The target is L-threonylcarbamoyladenylate synthase from Archaea.

Target sequence: MKEPLILGCTAEAIKKAAEIIGGGGLVVYPTDTLYGLGCSALDEGAIKRLYAVKRRDLSKPVSIAVCDLRMLRRYTSFDEKAMQVLERFLPGPVTIILQKKGLPDLLTGGGRTIGIRIPENRAALRLIMNAGVPVVSTSANVSGREPPETPEEVLEQIPGVDLILDAGRLEGPPSTVIDLTTEKPRILREGRKPSWEIAVVLEEIYGGFEKRG

Starting minibinder sequence: QKSEGSNYNFDMEELELFVKLVKEAKKYYKEHGSADAFFEEAEKKYKNPELIAALRYLFEQWKKKQ

A model of the two together, with the target as the first chain:
Amino acid sequence: MKEPLILGCTAEAIKKAAEIIGGGGLVVYPTDTLYGLGCSALDEGAIKRLYAVKRRDLSKPVSIAVCDLRMLRRYTSFDEKAMQVLERFLPGPVTIILQKKGLPDLLTGGGRTIGIRIPENRAALRLIMNAGVPVVSTSANVSGREPPETPEEVLEQIPGVDLILDAGRLEGPPSTVIDLTTEKPRILREGRKPSWEIAVVLEEIYGGFEKRG
Amino acid sequence: QKSEGSNYNFDMEELELFVKLVKEAKKYYKEHGSADAFFEEAEKKYKNPELIAALRYLFEQWKKKQ
Repeated sequence: MKEPLILGCTAEAIKKAAEIIGGGGLVVYPTDTLYGLGCSALDEGAIKRLYAVKRRDLSKPVSIAVCDLRMLRRYTSFDEKAMQVLERFLPGPVTIILQKKGLPDLLTGGGRTIGIRIPENRAALRLIMNAGVPVVSTSANVSGREPPETPEEVLEQIPGVDLILDAGRLEGPPSTVIDLTTEKPRILREGRKPSWEIAVVLEEIYGGFEKRG
Repeated sequence: QKSEGSNYNFDMEELELFVKLVKEAKKYYKEHGSADAFFEEAEKKYKNPELIAALRYLFEQWKKKQ
């Protein structure tokens, strides 16, 4: 009988959420898109628990959130062109796929790439900063169901989390996903950031792009 | 929604056209001091109001920085 704490985004609540992350717990937190479900991206036990509450296939990768470019550089590899893209869109509602560095293979189903974002949301950034580790970033729904928009909907779908940081109603769309690991960059999912804004920048920096979907 | 003219999901062909038109609008403006005639012709030729709205928005943001 474990009931998640549901707390507003005060400095004390964010500090408690970071302590829960550090202890291998699961936290639902607000982002600049939908609610995210997170744990330490360096804690394999926490990651397995996160997959279990989501009923997510372990072969399906999750993304991570970091608090700044310094933390981003620590866990990814990329070239100068990719840096120019990162500087244009992060922080923001964009997930960028880069080469993985120093992260468990479990996060990515054994793959060499990882989706990474710097959310434009004060509570999320302070949570990550206080935790001092990259935090898993995935929508707070059971696999195959619609993403929850409120703490009440989160609780209905995934009651097995330890804390929910309440920021009221958060609506989609989800983040826009870009892959910068291929010779030509790819727009994989259109989300909050319009693909035409992405396309102009990718053309400017790479001289071209592809779009899937 | 923050940008009414930018909420349309463009397919690959539309994105390629969009990128081309951004370059042409900037060039036209640099050559003529105004892009009004360029946009009038583009509206008639392509008949894609969502694409043209996004183009105008991006062009105006770029123009402010000139």

All structures here are generated by a model, and all effects on binding are predicted from them rather than measured.

The first candidate carries F18->L, in binder helix 1, where the phenylalanine rests against the target's W196 and V200. Swapping in leucine is predicted to leave a weaker binder, so the starting design remains the incumbent. L18 reaches W196 but not V200, suggesting that it is too small to span both. Elsewhere, binder N9 loses its hydrogen bond to target K211, and binder K65 comes near the like-charged target R88.

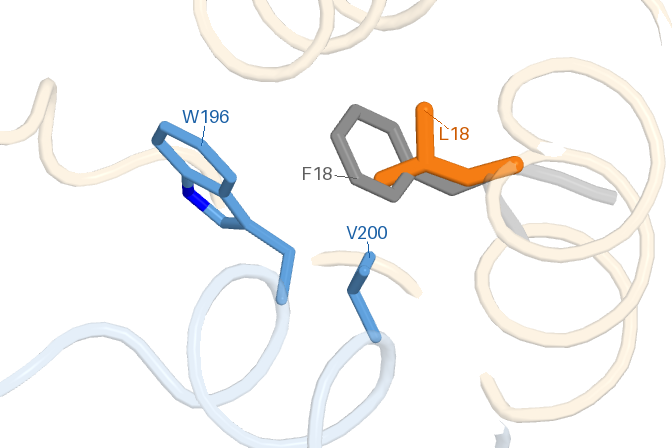
F18->L beside target W196 and V200, with the old side chain gray, the new one orange and target residues blue. These views use one predicted model apiece and draw its polar contacts as dashes; the discussion ignores those that don't recur across predictions.

L15->N changes a helix 1 leucine that touches target S195, W196, F209 and K211. The variant is predicted to be strongly affinity-lowering and is discarded. The model cannot place it reliably on the target, so its contacts are unknown. A small polar amide is probably a poor substitute for leucine between aromatic rings.

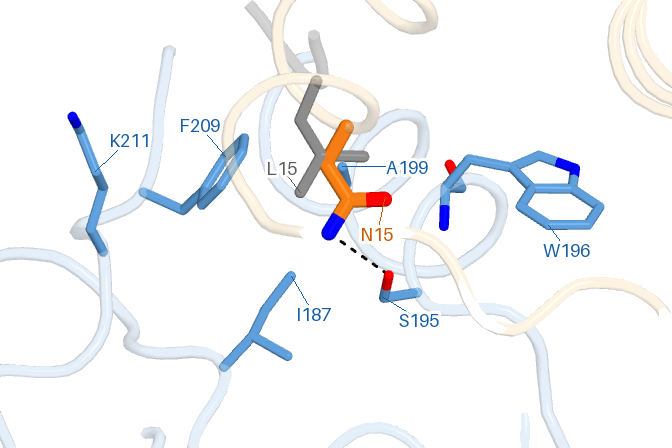
L15->N among target I187, S195, W196, A199, F209 and K211.

L15->I replaces the same leucine, lying between target W196 and F209, with its isomer. In the prediction it appears highly detrimental to binding, and leucine stays. Again no trustworthy bound arrangement emerges. Isoleucine is similarly hydrophobic but branches closer to the backbone, which suggests that this site selects for shape as well.

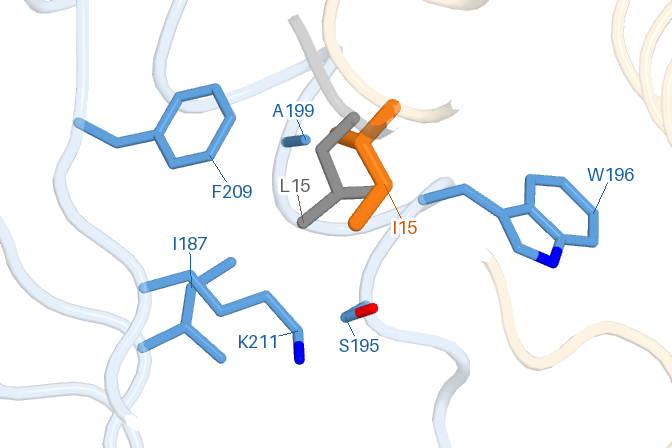
L15->I with target I187, S195, W196, A199, F209 and K211.

M12->Q alters a helix 1 methionine that lies along target F209, E210 and K211. It yields a binder expected to grip the target more firmly than the incumbent does, and the mutation is carried forward. Q12 still touches E210 and now hydrogen-bonds to the backbone of F209 and K211. The amide probably satisfies exposed backbone groups in this loop that methionine could only cover, outweighing some lost packing between binder K23 and target E203.

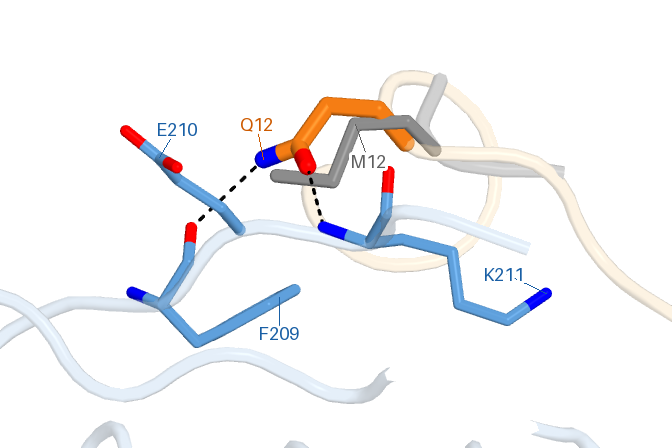
M12->Q alongside target F209, E210 and K211.

L15->F puts a ring in place of the leucine, which in the new incumbent touches target A199 as well as S195, W196, F209 and K211. For this binder, the mutation is predicted to hinder binding severely, and it is dropped. The complex is too uncertain to interpret, but a rigid ring plausibly overfills a space that fits leucine.

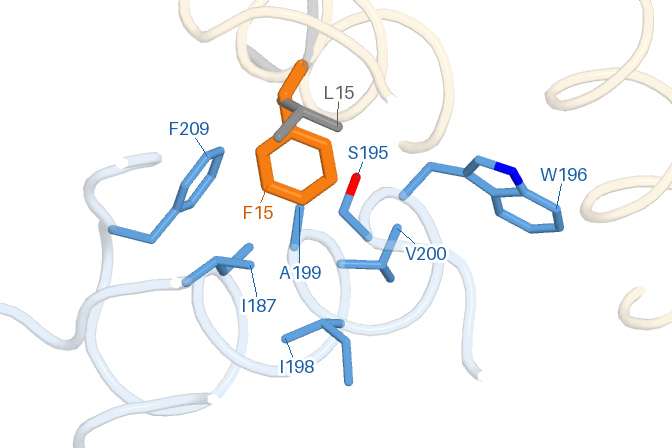
L15->F, laid onto the earlier design's pose, near target residues including S195, W196, A199 and F209.

N9->V falls in the loop before helix 1, where the asparagine leans on target E190 and hydrogen-bonds to target K211. Swapping in valine is expected to weaken the binder, so N9 is retained. V9 preserves the E190 contact, but its side chain cannot accept a hydrogen bond, which likely explains the loss.

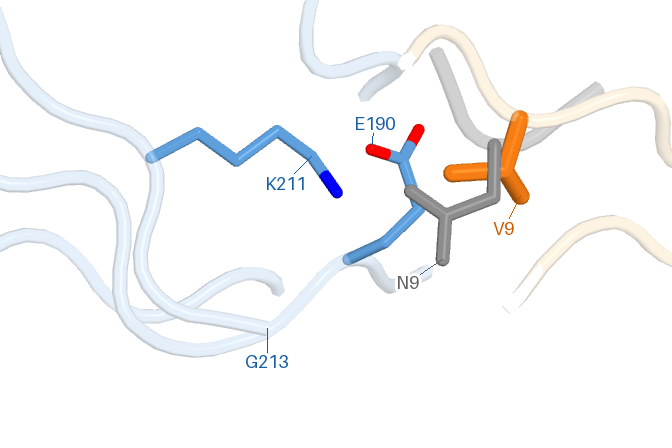
N9->V near target E190, K211 and G213.

G5->P replaces a binder loop glycine that only grazes target W196. The variant is computed to be affinity-preserving, and the incumbent stands. The proline ring does settle against W196, and the contacts do not explain why this added packing brings no clear gain.

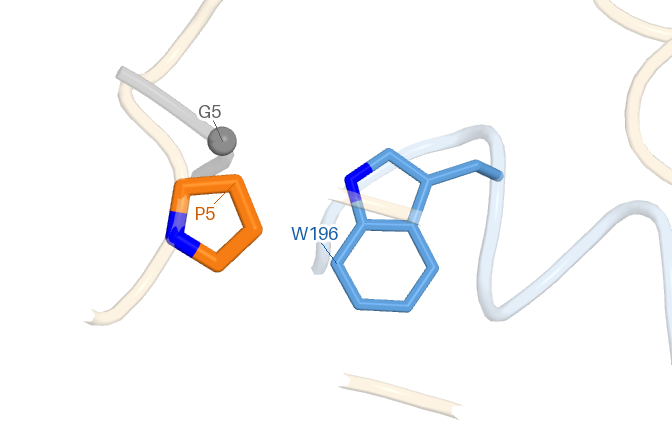
G5->P next to target W196.

L15->Q offers a flexible amide in place of the leucine that sits among target S195, W196, A199, F209 and K211. It appears very detrimental to modelled binding and is rejected. No dependable binding geometry is found. Taken with asparagine, isoleucine and phenylalanine, the result suggests that the site needs both leucine's nonpolar surface and its particular outline.

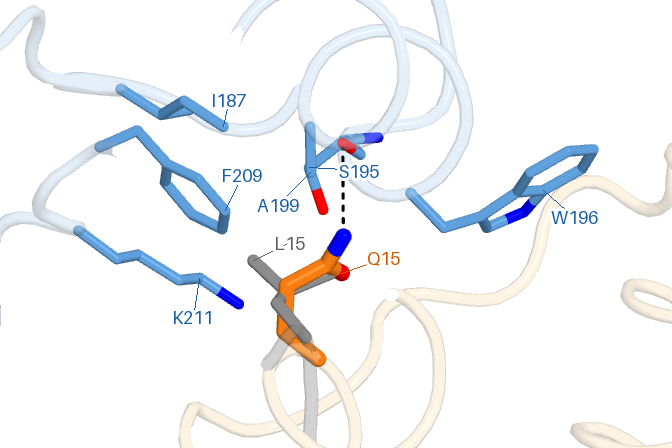
L15->Q amid target I187, S195, W196, A199, F209 and K211.

V22->Y enlarges a helix 1 valine that makes only glancing contact with target V200. The resulting binder is predicted to hold the target more firmly, and it becomes the incumbent, with Q12 still in place. Y22 now lies against V200. Its longer side chain probably closes a gap, covering nonpolar surface on the target helix that valine could hardly reach.

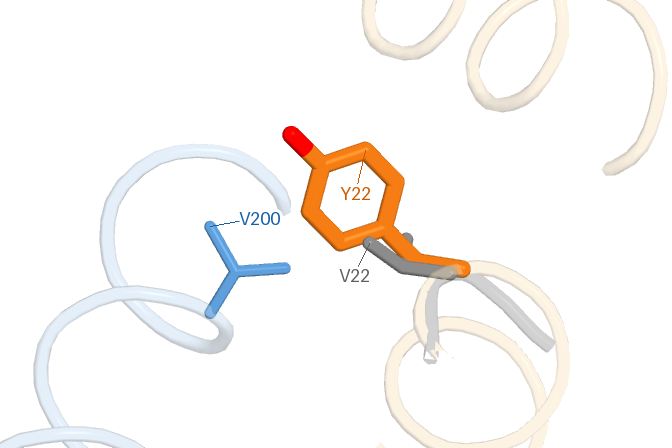
V22->Y beside target V200.

Q61->K adds a positive charge in binder helix 3, where the glutamine has no lasting contact with the target. For this binder, the mutation is predicted to be binding-neutral, and it is not adopted. K61 forms a salt bridge with target E197. The cost of shedding water and ordering a flexible lysine may cancel the attraction.

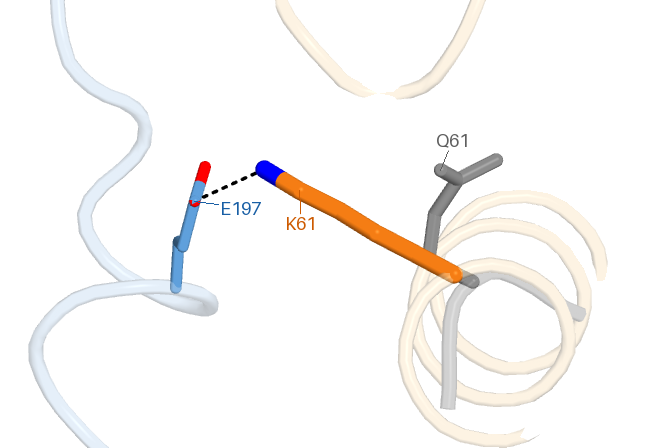
Q61->K with target E197.

E4->D shortens an acidic residue in the binder's N-terminal loop that does not consistently meet the target. Swapping in aspartate is expected to leave an equally good binder, so E4 stays. D4 likewise finds no regular partner, and with the charge unchanged the target presumably sees little difference.

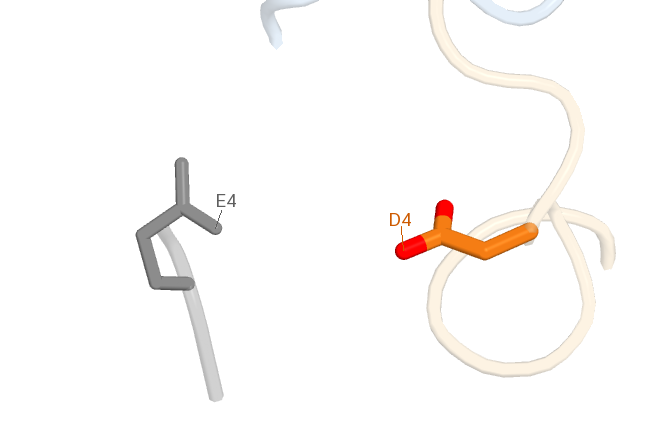
E4->D, with the old binder laid onto the new pose and no target residue near enough to draw.

Y57->F removes the hydroxyl from a helix 3 tyrosine that sits against target W196. The variant is modelled as affinity-preserving, and the incumbent keeps its tyrosine. F57 makes the same contact, implying that the hydroxyl contributes little to it.

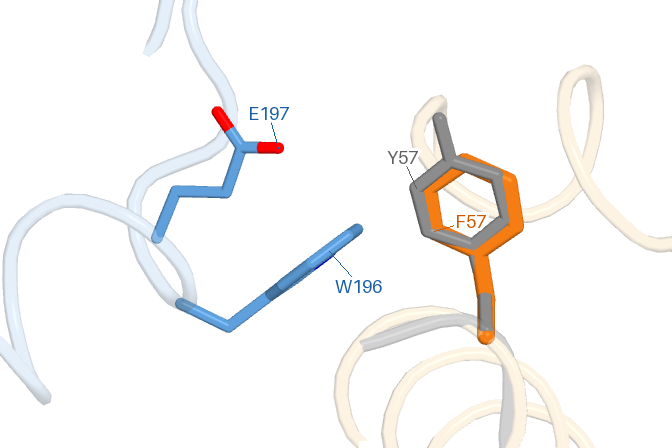
Y57->F near target W196 and E197.

Q12->A trims the binder glutamine that touches target E210 and hydrogen-bonds to the backbone of F209 and K211. The mutation appears sharply detrimental to predicted binding, and Q12 is kept. A12 merely brushes K211. Binder N9 also loses its hydrogen bond to K211, and binder L15 its contact with target A199, so the glutamine may help seat its neighbours as well as supplying bonds of its own.

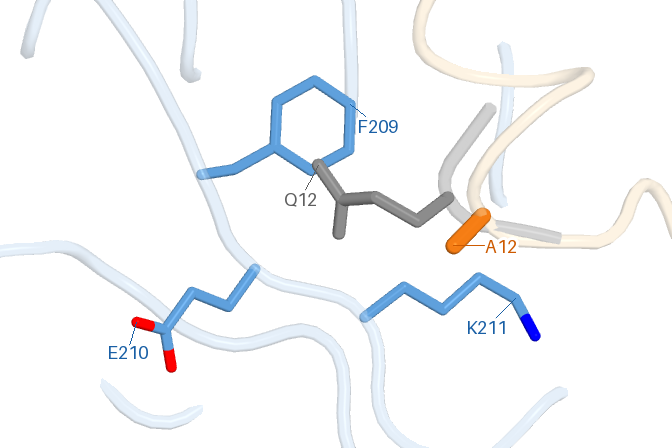
Q12->A alongside target F209, E210 and K211.

N9->Y places an aromatic residue where the binder's loop asparagine contacts target E190 and hydrogen-bonds to K211. It yields a binder predicted to grip less firmly than the incumbent, and it is set aside. Y9 keeps the E190 contact but not the hydrogen bond, and the backbone bond from binder F10 to K211 also disappears. As with valine, packing alone seems unable to replace the polar link.

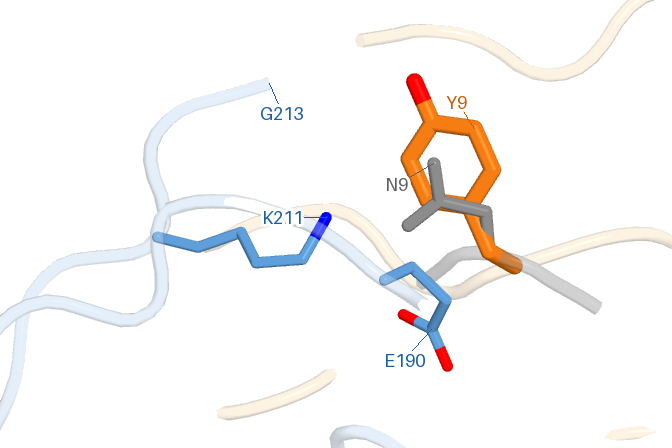
N9->Y with target E190, K211 and G213.

V19->Y enlarges a helix 1 valine that contacts target A199, V200, E203 and F209. For this binder, the mutation is computed to hinder binding greatly, so V19 remains. Y19 touches V200 and E203 but loses A199 and F209, and the salt bridge from binder K23 to E203 breaks. Unlike position 22, this site seems already filled by valine, leaving too little room for a ring.

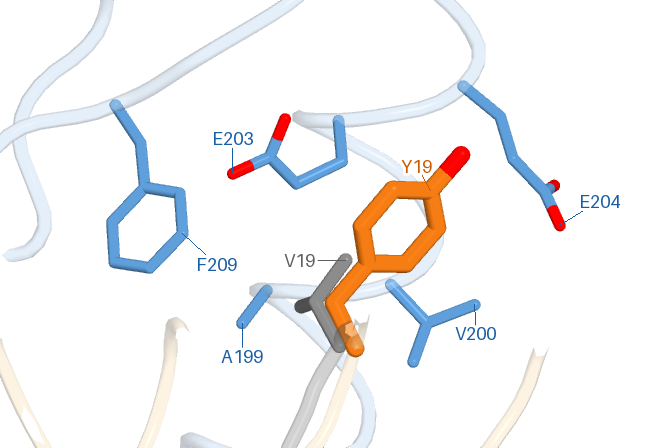
V19->Y among target A199, V200, E203, E204 and F209.

The best design overall carries M12->Q/V22->Y. It is predicted to bind far better than the starting design, and its interface is modelled with confidence.

Final sequence: QKSEGSNYNFDQEELELFVKLYKEAKKYYKEHGSADAFFEEAEKKYKNPELIAALRYLFEQWKKKQ

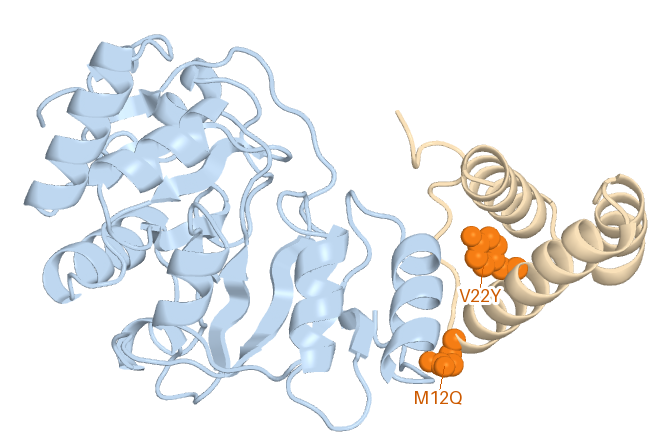
The final complex, with the target pale blue, the binder pale orange and the M12->Q/V22->Y side chains as orange spheres.

The predictions favor a binder that fits nonpolar side chains closely around the target's W196, A199, V200 and F209. On binder helix 1, that means leucine at 15, a compact valine at 19, and aromatic rings at 18 and 22 that reach V200. From helix 3, A54, L58 and either tyrosine or phenylalanine at 57 help cover W196. Along the target loop from F209 to K211, the preference turns to amides: glutamine at binder position 12 to bond with the backbone, and asparagine at 9 to bond with K211.

The predictions argue against changing the shape or polarity of binder L15, adding bulk at 19, shrinking 18, or giving up the hydrogen bonds at 9 and 12. Extra contacts from binder P5 or K61 bring no clear predicted benefit.